# Shaping a nanobody against a SnoaL-like protein

The target is a SnoaL-like protein from Roseibium, or possibly one domain of it. The binding site spans an acidic loop, neighbouring helix and strand surfaces, a second loop and the N-terminal segment.

Target sequence: MNPPGKQITNGFNGRLEKRFQAFFYDWMFGDEMSPEQVLETYFDPGFTAVIDWHSLSRAEFGSRIKRMRQEAVVQNQVFHQMMEDGDRLFSMHELSGVSLASGKPFETFAIAYFEFNDNRLLRGYLNSVTKGDARDRDIASQH

Starting nanobody (VHH), 113 residues: QVQLQESGGGLVQAGGSLRLSCAASGNTSSLGIMGWYRQAPGKEREFVAAIRRIGETQYADSVKGRFTISRDNAKNTVYLQMNSLKPEDTAVYYCASIMYGYWGQGTQVTVSS

Modelled complex:
């Protein structure tokens, strides 16, 4: 029986790559930070995102961080690709877990681009798609 | 190396209550998110509840409002208070350290009509 909560981070050791992996750990797998502490630790005060062409403020994205914990238990994360150049990071990753509403598994695949100010996320541009029960297809939705 | 030991299972009538305990021992310096899963005969193991060290909780919708997970960090012990039990709650209940994949041996809960 496979244990829950597995994170796979093979071979991505650049400064931003490690920082982004740490963000996901503290958001999804760690037990020491509230959603508010995650936002403060990893996100620039001026952070904004565009997700599926929808713009989000820092506060709106912070609400999404909190909502994800309310809607799911993430059990696995796989980084398929990460690349960095200066303060820019590309990530192609997936996560999977269990929906709290349906009790059934979900899988989310994401392609994302980020710009950093030092060690904090400043801009994000993301697309994702989620597979699972019909009730759960919106679990990682931006809308 | 972490060992998880569940206790508190048993036979109870529908509408009754039970409290499960999970004591962690060994190298407990990093347990991460702790949780409860359950497995009925012939069914896949399913998520029940989870709790972070800071006290934040998560529940499957099937148990929300009836079950309460809690954690005593000083004792490295996690609890599941199960109220308003139903026959469909009958299962072996497993404690888990979710990130690190440690599991207990399970404790049987049987809810009779």
């Amino acid at each position: 029986m496979n244990p829950p909560g597995k994170q796979i981070t093979n071979g991505f050791n650049g400064r931003l790559e490690k920082r982004f992996q740490a963000f996901f750990y503290d958001w999804m797998f760690g037990d020491e930070m509230s959603p508010e502490q995650v936002l403060e630790t990893y996100f620039d005060p001026g952070f904004t995102a565009v997700i599926d062409w929808h713009s989000l403020s820092r506060a709106e994205f912070g609400s999404r961080i909190k909502r994800m914990r309310q809607e799911a238990v993430v059990q696995n994360q796989v980084f398929h690709q990460m690349m960095e150049d200066g303060d820019r990071l590309f990530s192609m990753h997936e996560l999977s877990g269990v929906s709290l509403a349906s009790g059934k598994p979900f899988e989310t695949f994401a392609i994302a681009y980020f710009e950093f100010n030092d060690n904090r996320l400043l801009r994000g541009y993301l697309n994702s798609v989620t597979k699972g029960d019909a009730r759960d297809r919106d679990i990682a939705s931006q809308h | 190396q972490v060992q998880l030991q569940e206790s508190g299972g048993g036979l109870v009538q529908a509408g009754g209550s039970l409290r499960l305990s999970c004591a962690a021992s060994g190298n407990t310096s990093s347990l991460g998110i702790m949780g409860w899963y359950r497995q009925a005969p012939g069914k896949e193991r399913e998520f029940v509840a989870a709790i972070r060290r800071i006290g934040e909780t998560q529940y499957a919708d099937s148990v929300k409002g009836r079950f309460t997970i809690s954690r005593d960090n000083a004792k490295n012990t996690v609890y599941l208070q199960m109220n308003s039990l139903k026959p469909e709650d009958t299962a072996v209940y497993y404690c888990a350290s979710i990130m690190y994949g440690y599991w207990g041996q399970g404790t049987q809960v049987t809810v009779s009509s």

All structures and binding outcomes here are computed, not measured. Residues are numbered sequentially along each chain, without an antibody numbering scheme. Each round alters the best design so far, called the template, and is judged against it.

## Round 1: R52S

How would R52S, in CDR2, change the binder's engagement with the target?

It is predicted to weaken engagement greatly, so the starting design remains the template. Binder Arg52 hydrogen-bonds to the backbone of target Trp27, Met28 and Gly30, and rests against target Asp31 and Arg69, despite sharing the latter's charge. With serine, no reliable bound arrangement emerges. Arginine offers several hydrogen-bond donors at the end of a long side chain, and serine is probably too short to replace them.

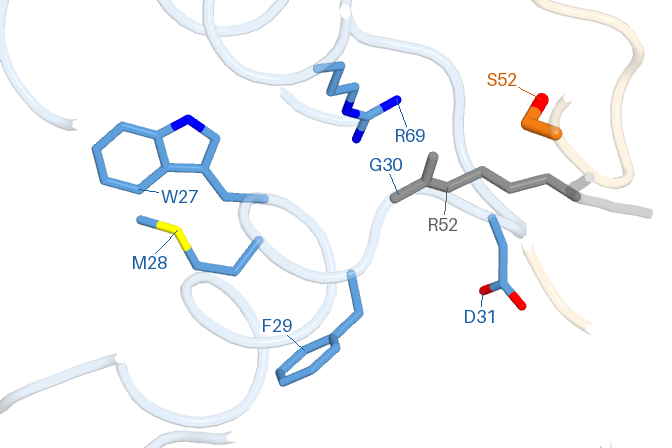
R52S beside target Trp27 to Asp31 and Arg69, with the old side chain gray, the new one orange and target residues blue. The close-ups each come from a single predicted structure, whose polar contacts are dashed; the text counts only contacts that most of the models share.

## Round 2: R53H

Suppose R53H is introduced at the next CDR2 position. What happens to binding?

Predicted binding decreases, and the substitution is dropped. Binder Arg53 forms salt bridges with target Asp31 and Glu32, and its backbone hydrogen-bonds to that of Asp31. The histidine variant cannot be placed with confidence. Shorter and mostly uncharged at neutral pH, histidine is plausibly a poorer partner for this acidic loop.

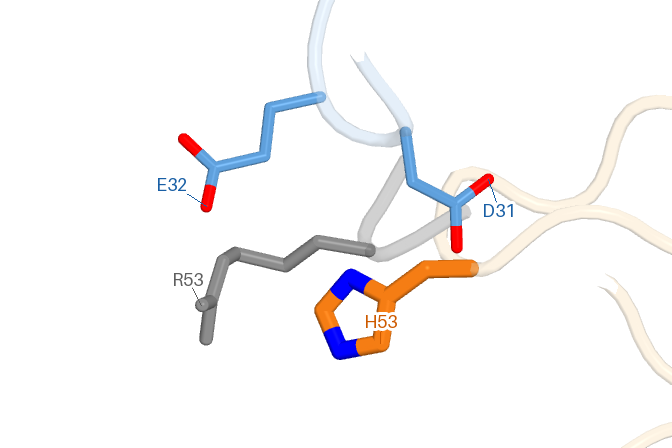
R53H with target Asp31 and Glu32.

## Round 3: R52G and I54F

Would R52G and I54F, both in CDR2, hurt how the binder sticks to the target?

Yes, they are predicted to hurt badly, and neither is kept. Glycine removes the side chain that binder Arg52 uses to hold the target backbone. Phenylalanine puts a bulky ring where binder Ile54 lies along target Glu32, Met33 and Ser34. The variant has no dependable pose. Round 1 suggests that losing the arginine could be enough, so the ring's effect is unknown.

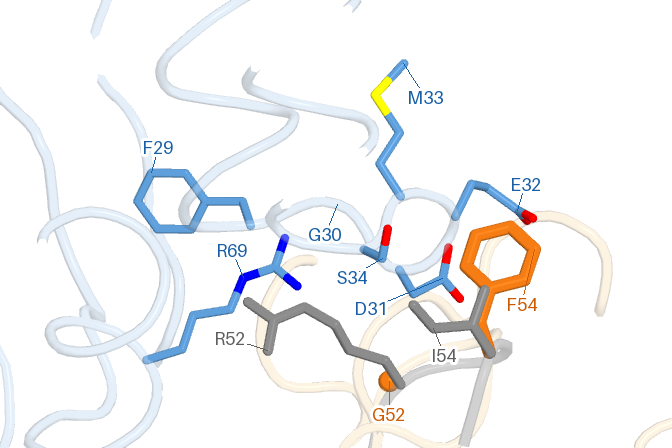
R52G and I54F laid onto the template's pose, with target Phe29 to Ser34 and Arg69.

## Round 4: E56S and I98T

How would E56S in CDR2, together with I98T in CDR3, change engagement?

Modelled engagement becomes much weaker, and the template stands. Binder Glu56 forms a salt bridge with target Arg69, while binder Ile98 sits against target Pro4. Serine cannot supply that charge, and threonine makes position 98 smaller and more polar. With no trustworthy structure for the variant, this round alone cannot divide the loss between them.

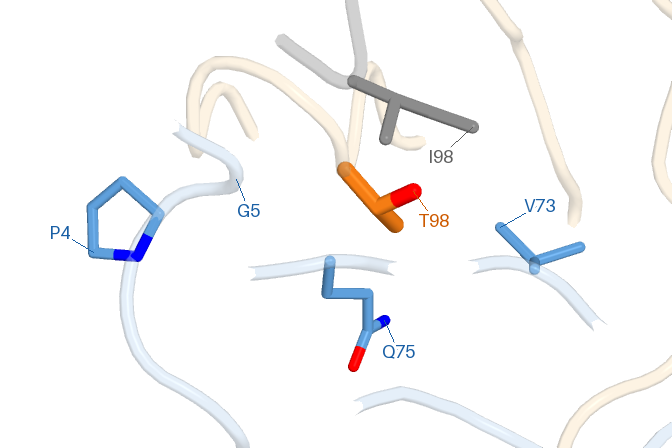
The I98T substitution of this pair, with target Pro4, Gly5, Val73 and Gln75.

## Round 5: R52M and Y59D

If R52M and Y59D go into CDR2 together, what happens to binding?

Computed binding falls sharply, and both are discarded. No clear binding mode remains. Methionine is long and flexible, but it cannot donate the hydrogen bonds that binder Arg52 makes, which hints that length alone is insufficient. Binder Tyr59 only grazes target Leu100, though placing a negative charge there may carry its own cost.

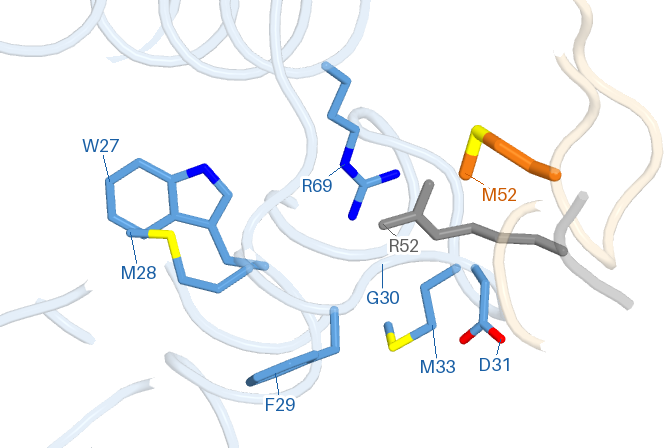
R52M with target Trp27 to Asp31, Met33 and Arg69.

## Round 6: E56W

Would E56W, in CDR2, hurt the binder's hold?

Yes, the predicted harm is large, and the template keeps its glutamate. Tryptophan replaces the acidic partner of target Arg69 with a large neutral ring, and the binder's placement becomes uncertain. Aromatic rings can stack against arginine, but nothing suggests such compensation here. Both this variant and the one carrying E56S lack the negative charge, making the lost salt bridge a likely common cause.

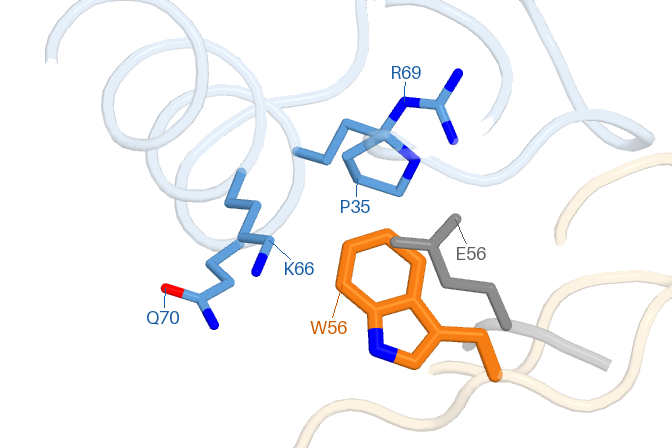
E56W with target Pro35, Lys66, Arg69 and Gln70.

## Round 7: R53K

How would R53K, in CDR2, alter engagement?

It leaves predicted engagement about the same, so the template retains Arg53. Binder Lys53 keeps the backbone hydrogen bond to target Asp31 and the salt bridge to target Glu32, and it lies against both. The salt bridge to Asp31 disappears, as does binder Arg52's hydrogen bond to target Trp27. Set beside histidine's result, this suggests that position 53 needs a long, positively charged side chain more than arginine specifically.

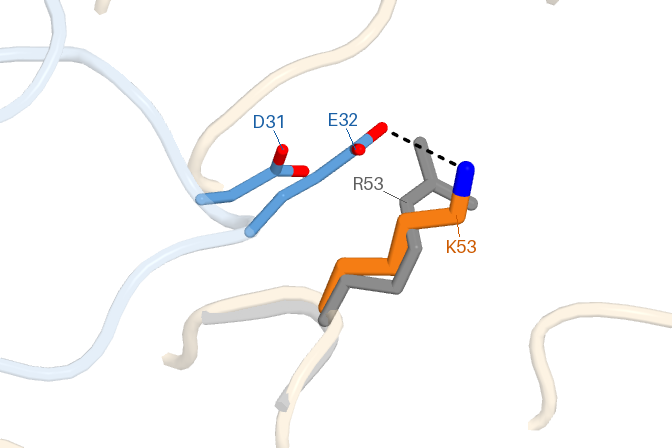
R53K with target Asp31 and Glu32.

## Round 8: I98T

Suppose I98T enters CDR3 on its own. What happens to binding?

Predicted binding increases, and this variant becomes the template. Binder Thr98 preserves isoleucine's contact with target Pro4 and adds target Gly5. A smaller, partly polar side chain may suit this N-terminal stretch, where glycine leaves the backbone accessible. The contacts explain the gain only partly, since binder Tyr37 loses its hydrogen bond to target Gln75 and binder Met99 loses contact with target Tyr25. The result also points to E56S as the likely liability in round 4.

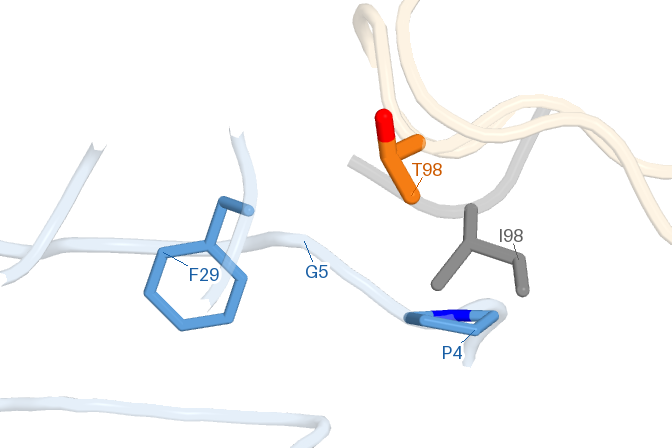
I98T with target Pro4, Gly5 and Phe29.

## Round 9: G32A

Would G32A, in CDR1, hurt how the binder sticks?

Yes, it is expected to hurt severely, and glycine stays. Binder Gly32 only brushes target Asp31, yet the alanine variant finds no convincing position on the target. So light a contact does not explain the loss. There may be no room for a methyl group, or the binder's loop may need a backbone shape that glycine adopts more easily.

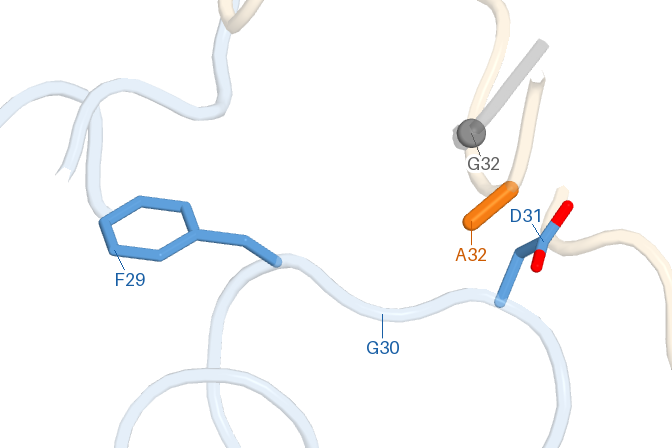
G32A laid onto the template's pose, with target Phe29, Gly30 and Asp31.

## Round 10: T98P

How would T98P, in CDR3, change engagement?

It greatly weakens modelled engagement, so binder Thr98 is retained. Threonine nestles against target Pro4 and Gly5, whereas the proline variant yields no reliable complex. Unlike both isoleucine and threonine, proline locks its backbone into a ring and lacks an amide hydrogen, so it may distort the start of CDR3.

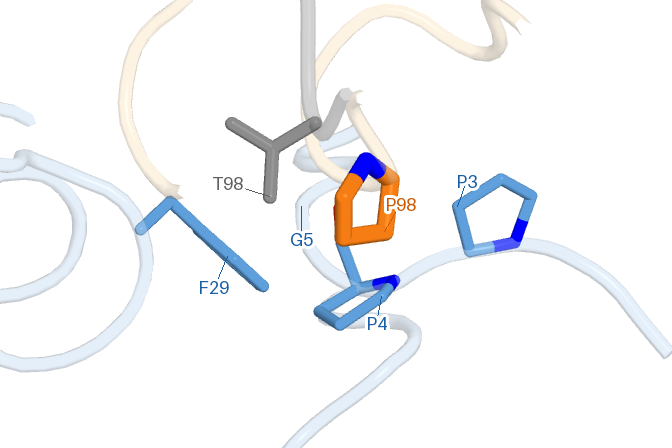
T98P laid onto the template's pose, with target Pro3, Pro4, Gly5 and Phe29.

## Round 11: Y59H and M99F

With Y59H in CDR2 and M99F in CDR3, what happens to binding?

Computed binding increases, and both join I98T in the template. Binder His59 skims target Leu100 much as tyrosine does. Binder Met99 has no consistent target contact in the outgoing template, while Phe99 lightly touches target Tyr25. A rigid aromatic ring may suit that aromatic neighbour, but such faint contacts hardly explain the gain, and neither substitution can be credited separately.

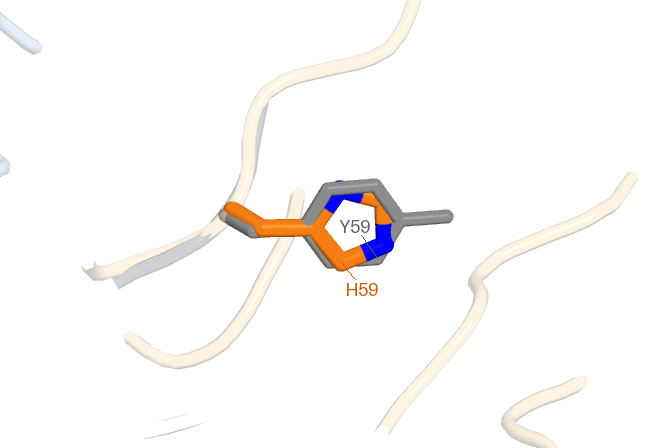
Y59H, with no target residue close enough to be drawn.

## Round 12: I33L

Would I33L, in CDR1, hurt the binder's grip?

No, it is predicted to help, and it is carried into the template. Binder Ile33 presses against target Phe29, Gly30 and Asp31, whereas Leu33 makes a backbone-to-backbone hydrogen bond with Phe29. Elsewhere, binder Phe99 settles against target Gln7 and Phe29, and binder Tyr100 gains a hydrogen bond to target Tyr25. Binder Tyr37 and Thr98 both lose contact with target Pro4.

Leucine has the same size as isoleucine but branches one carbon farther from the backbone. That difference may let the two backbones meet and allow CDR3 to sit closer to the target's aromatic residues.

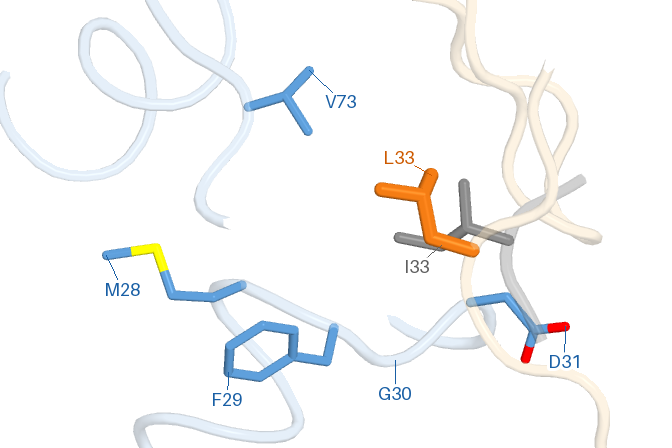
I33L with target Met28 to Asp31 and Val73.

## Round 13: I54L and Q58K

How would the CDR2 pair I54L and Q58K affect engagement?

Predicted engagement is far weaker, and the pair is set aside. In the template, binder Ile54 lines target Glu32 to Ser34 and shares a backbone hydrogen bond with target Asp31. Binder Gln58 hydrogen-bonds to the backbone of target Arg69 and Ala72 and touches target Val73. The variant's pose is too uncertain to read. Lysine removes the amide and brings a positive charge near Arg69, while leucine may fit the loop less well. Either or both could be responsible.

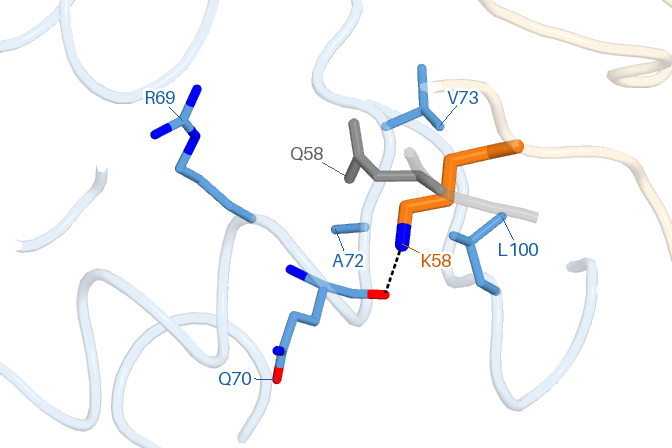
Q58K with target Arg69, Gln70, Ala72, Val73 and Leu100.

## Round 14: R52N and I54S

Suppose CDR2 receives R52N and I54S. What happens to binding?

Expected binding drops steeply, and the template is unchanged. No well-defined complex emerges. Asparagine can donate hydrogen bonds but probably lacks binder Arg52's reach, and serine gives up most of the nonpolar surface that binder Ile54 lays along the target loop. Their effects cannot be separated, although the result matches the earlier variants lacking Arg52.

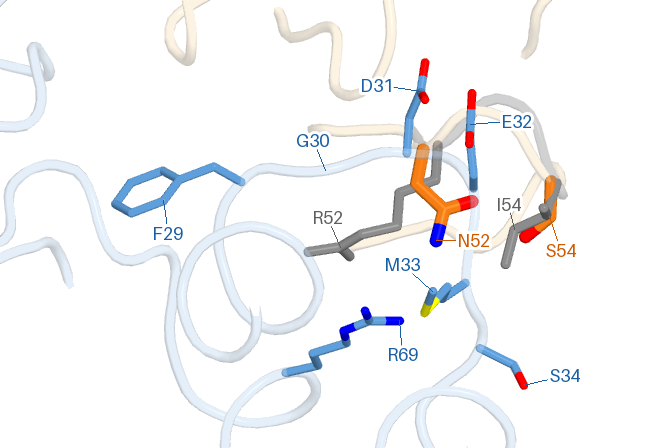
R52N and I54S laid onto the template's pose, with target Phe29 to Ser34 and Arg69.

## Round 15: Q58N

Would Q58N, in CDR2, hurt how the binder sticks?

Yes, it is predicted to hurt, and glutamine stays. Binder Asn58 keeps the hydrogen bond to the backbone of target Arg69 and the contact with target Val73. It also touches target Leu100, but loses the bond to target Ala72.

Nearby, binder Glu56 no longer fits closely against target Arg69, and binder Asp61 loses both its backbone hydrogen bond and its packing with target Leu100. A new contact between binder Trp103 and target Pro4 apparently does not compensate. Asparagine is one carbon shorter than glutamine, so the binder may shift to keep it in reach, disturbing its neighbours.

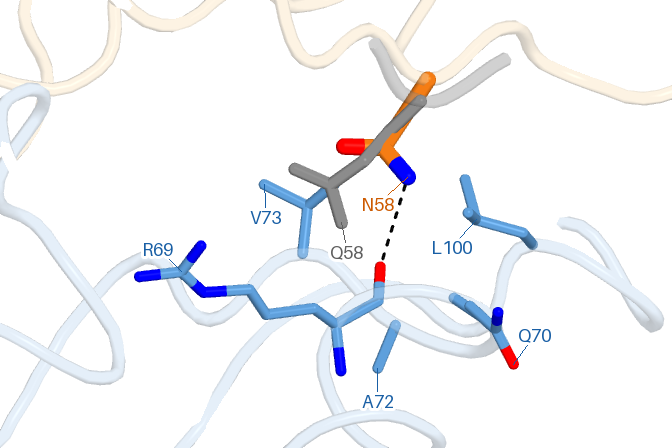
Q58N with target Arg69, Gln70, Ala72, Val73 and Leu100.

## The resulting design

The best design overall is the template from round 12, carrying I33L, Y59H, I98T and M99F. Its predicted binding is far better than the starting design's, and its interface is modelled with confidence.

Final sequence: QVQLQESGGGLVQAGGSLRLSCAASGNTSSLGLMGWYRQAPGKEREFVAAIRRIGETQHADSVKGRFTISRDNAKNTVYLQMNSLKPEDTAVYYCASTFYGYWGQGTQVTVSS

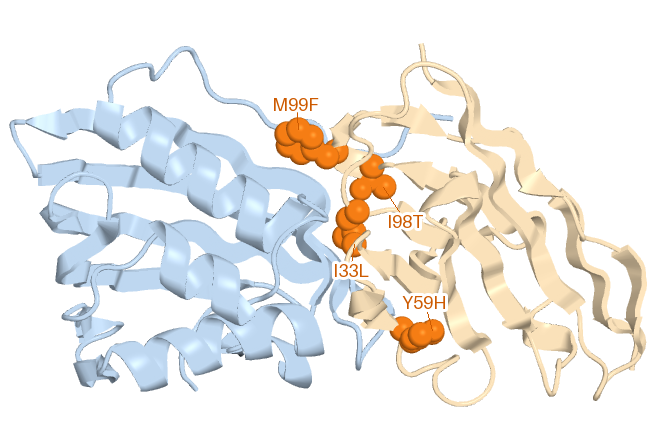
The whole final complex, with the target pale blue, the binder pale orange and the side chains of I33L, Y59H, I98T and M99F as orange spheres.

## What does this target want from a binder?

The predictions favor a CDR2 that matches the target's exposed backbone and charges. That means arginine at binder position 52 for its hydrogen bonds, and arginine or lysine at 53 facing target Asp31 and Glu32. It also means glutamate at 56 opposite target Arg69, and glutamine at 58 to reach the backbone of target Arg69 and Ala72. Binder Ile54 lines the acidic loop, though it is never varied alone. Binder framework residues Arg45, Phe47 and Asp61 add contacts whose importance is untested.

The predicted gains come from modest changes around this core: leucine at binder position 33 beside target Phe29, the smaller, polar threonine at 98, and His59 together with Phe99. In the final model, binder Phe99 meets target Gln7, Tyr25 and Phe29, while binder Tyr100 hydrogen-bonds to Tyr25.

The predictions argue against replacing binder Arg52, removing the charge at 53 or 56, shortening Gln58, enlarging Gly32 even to alanine, or placing proline at 98.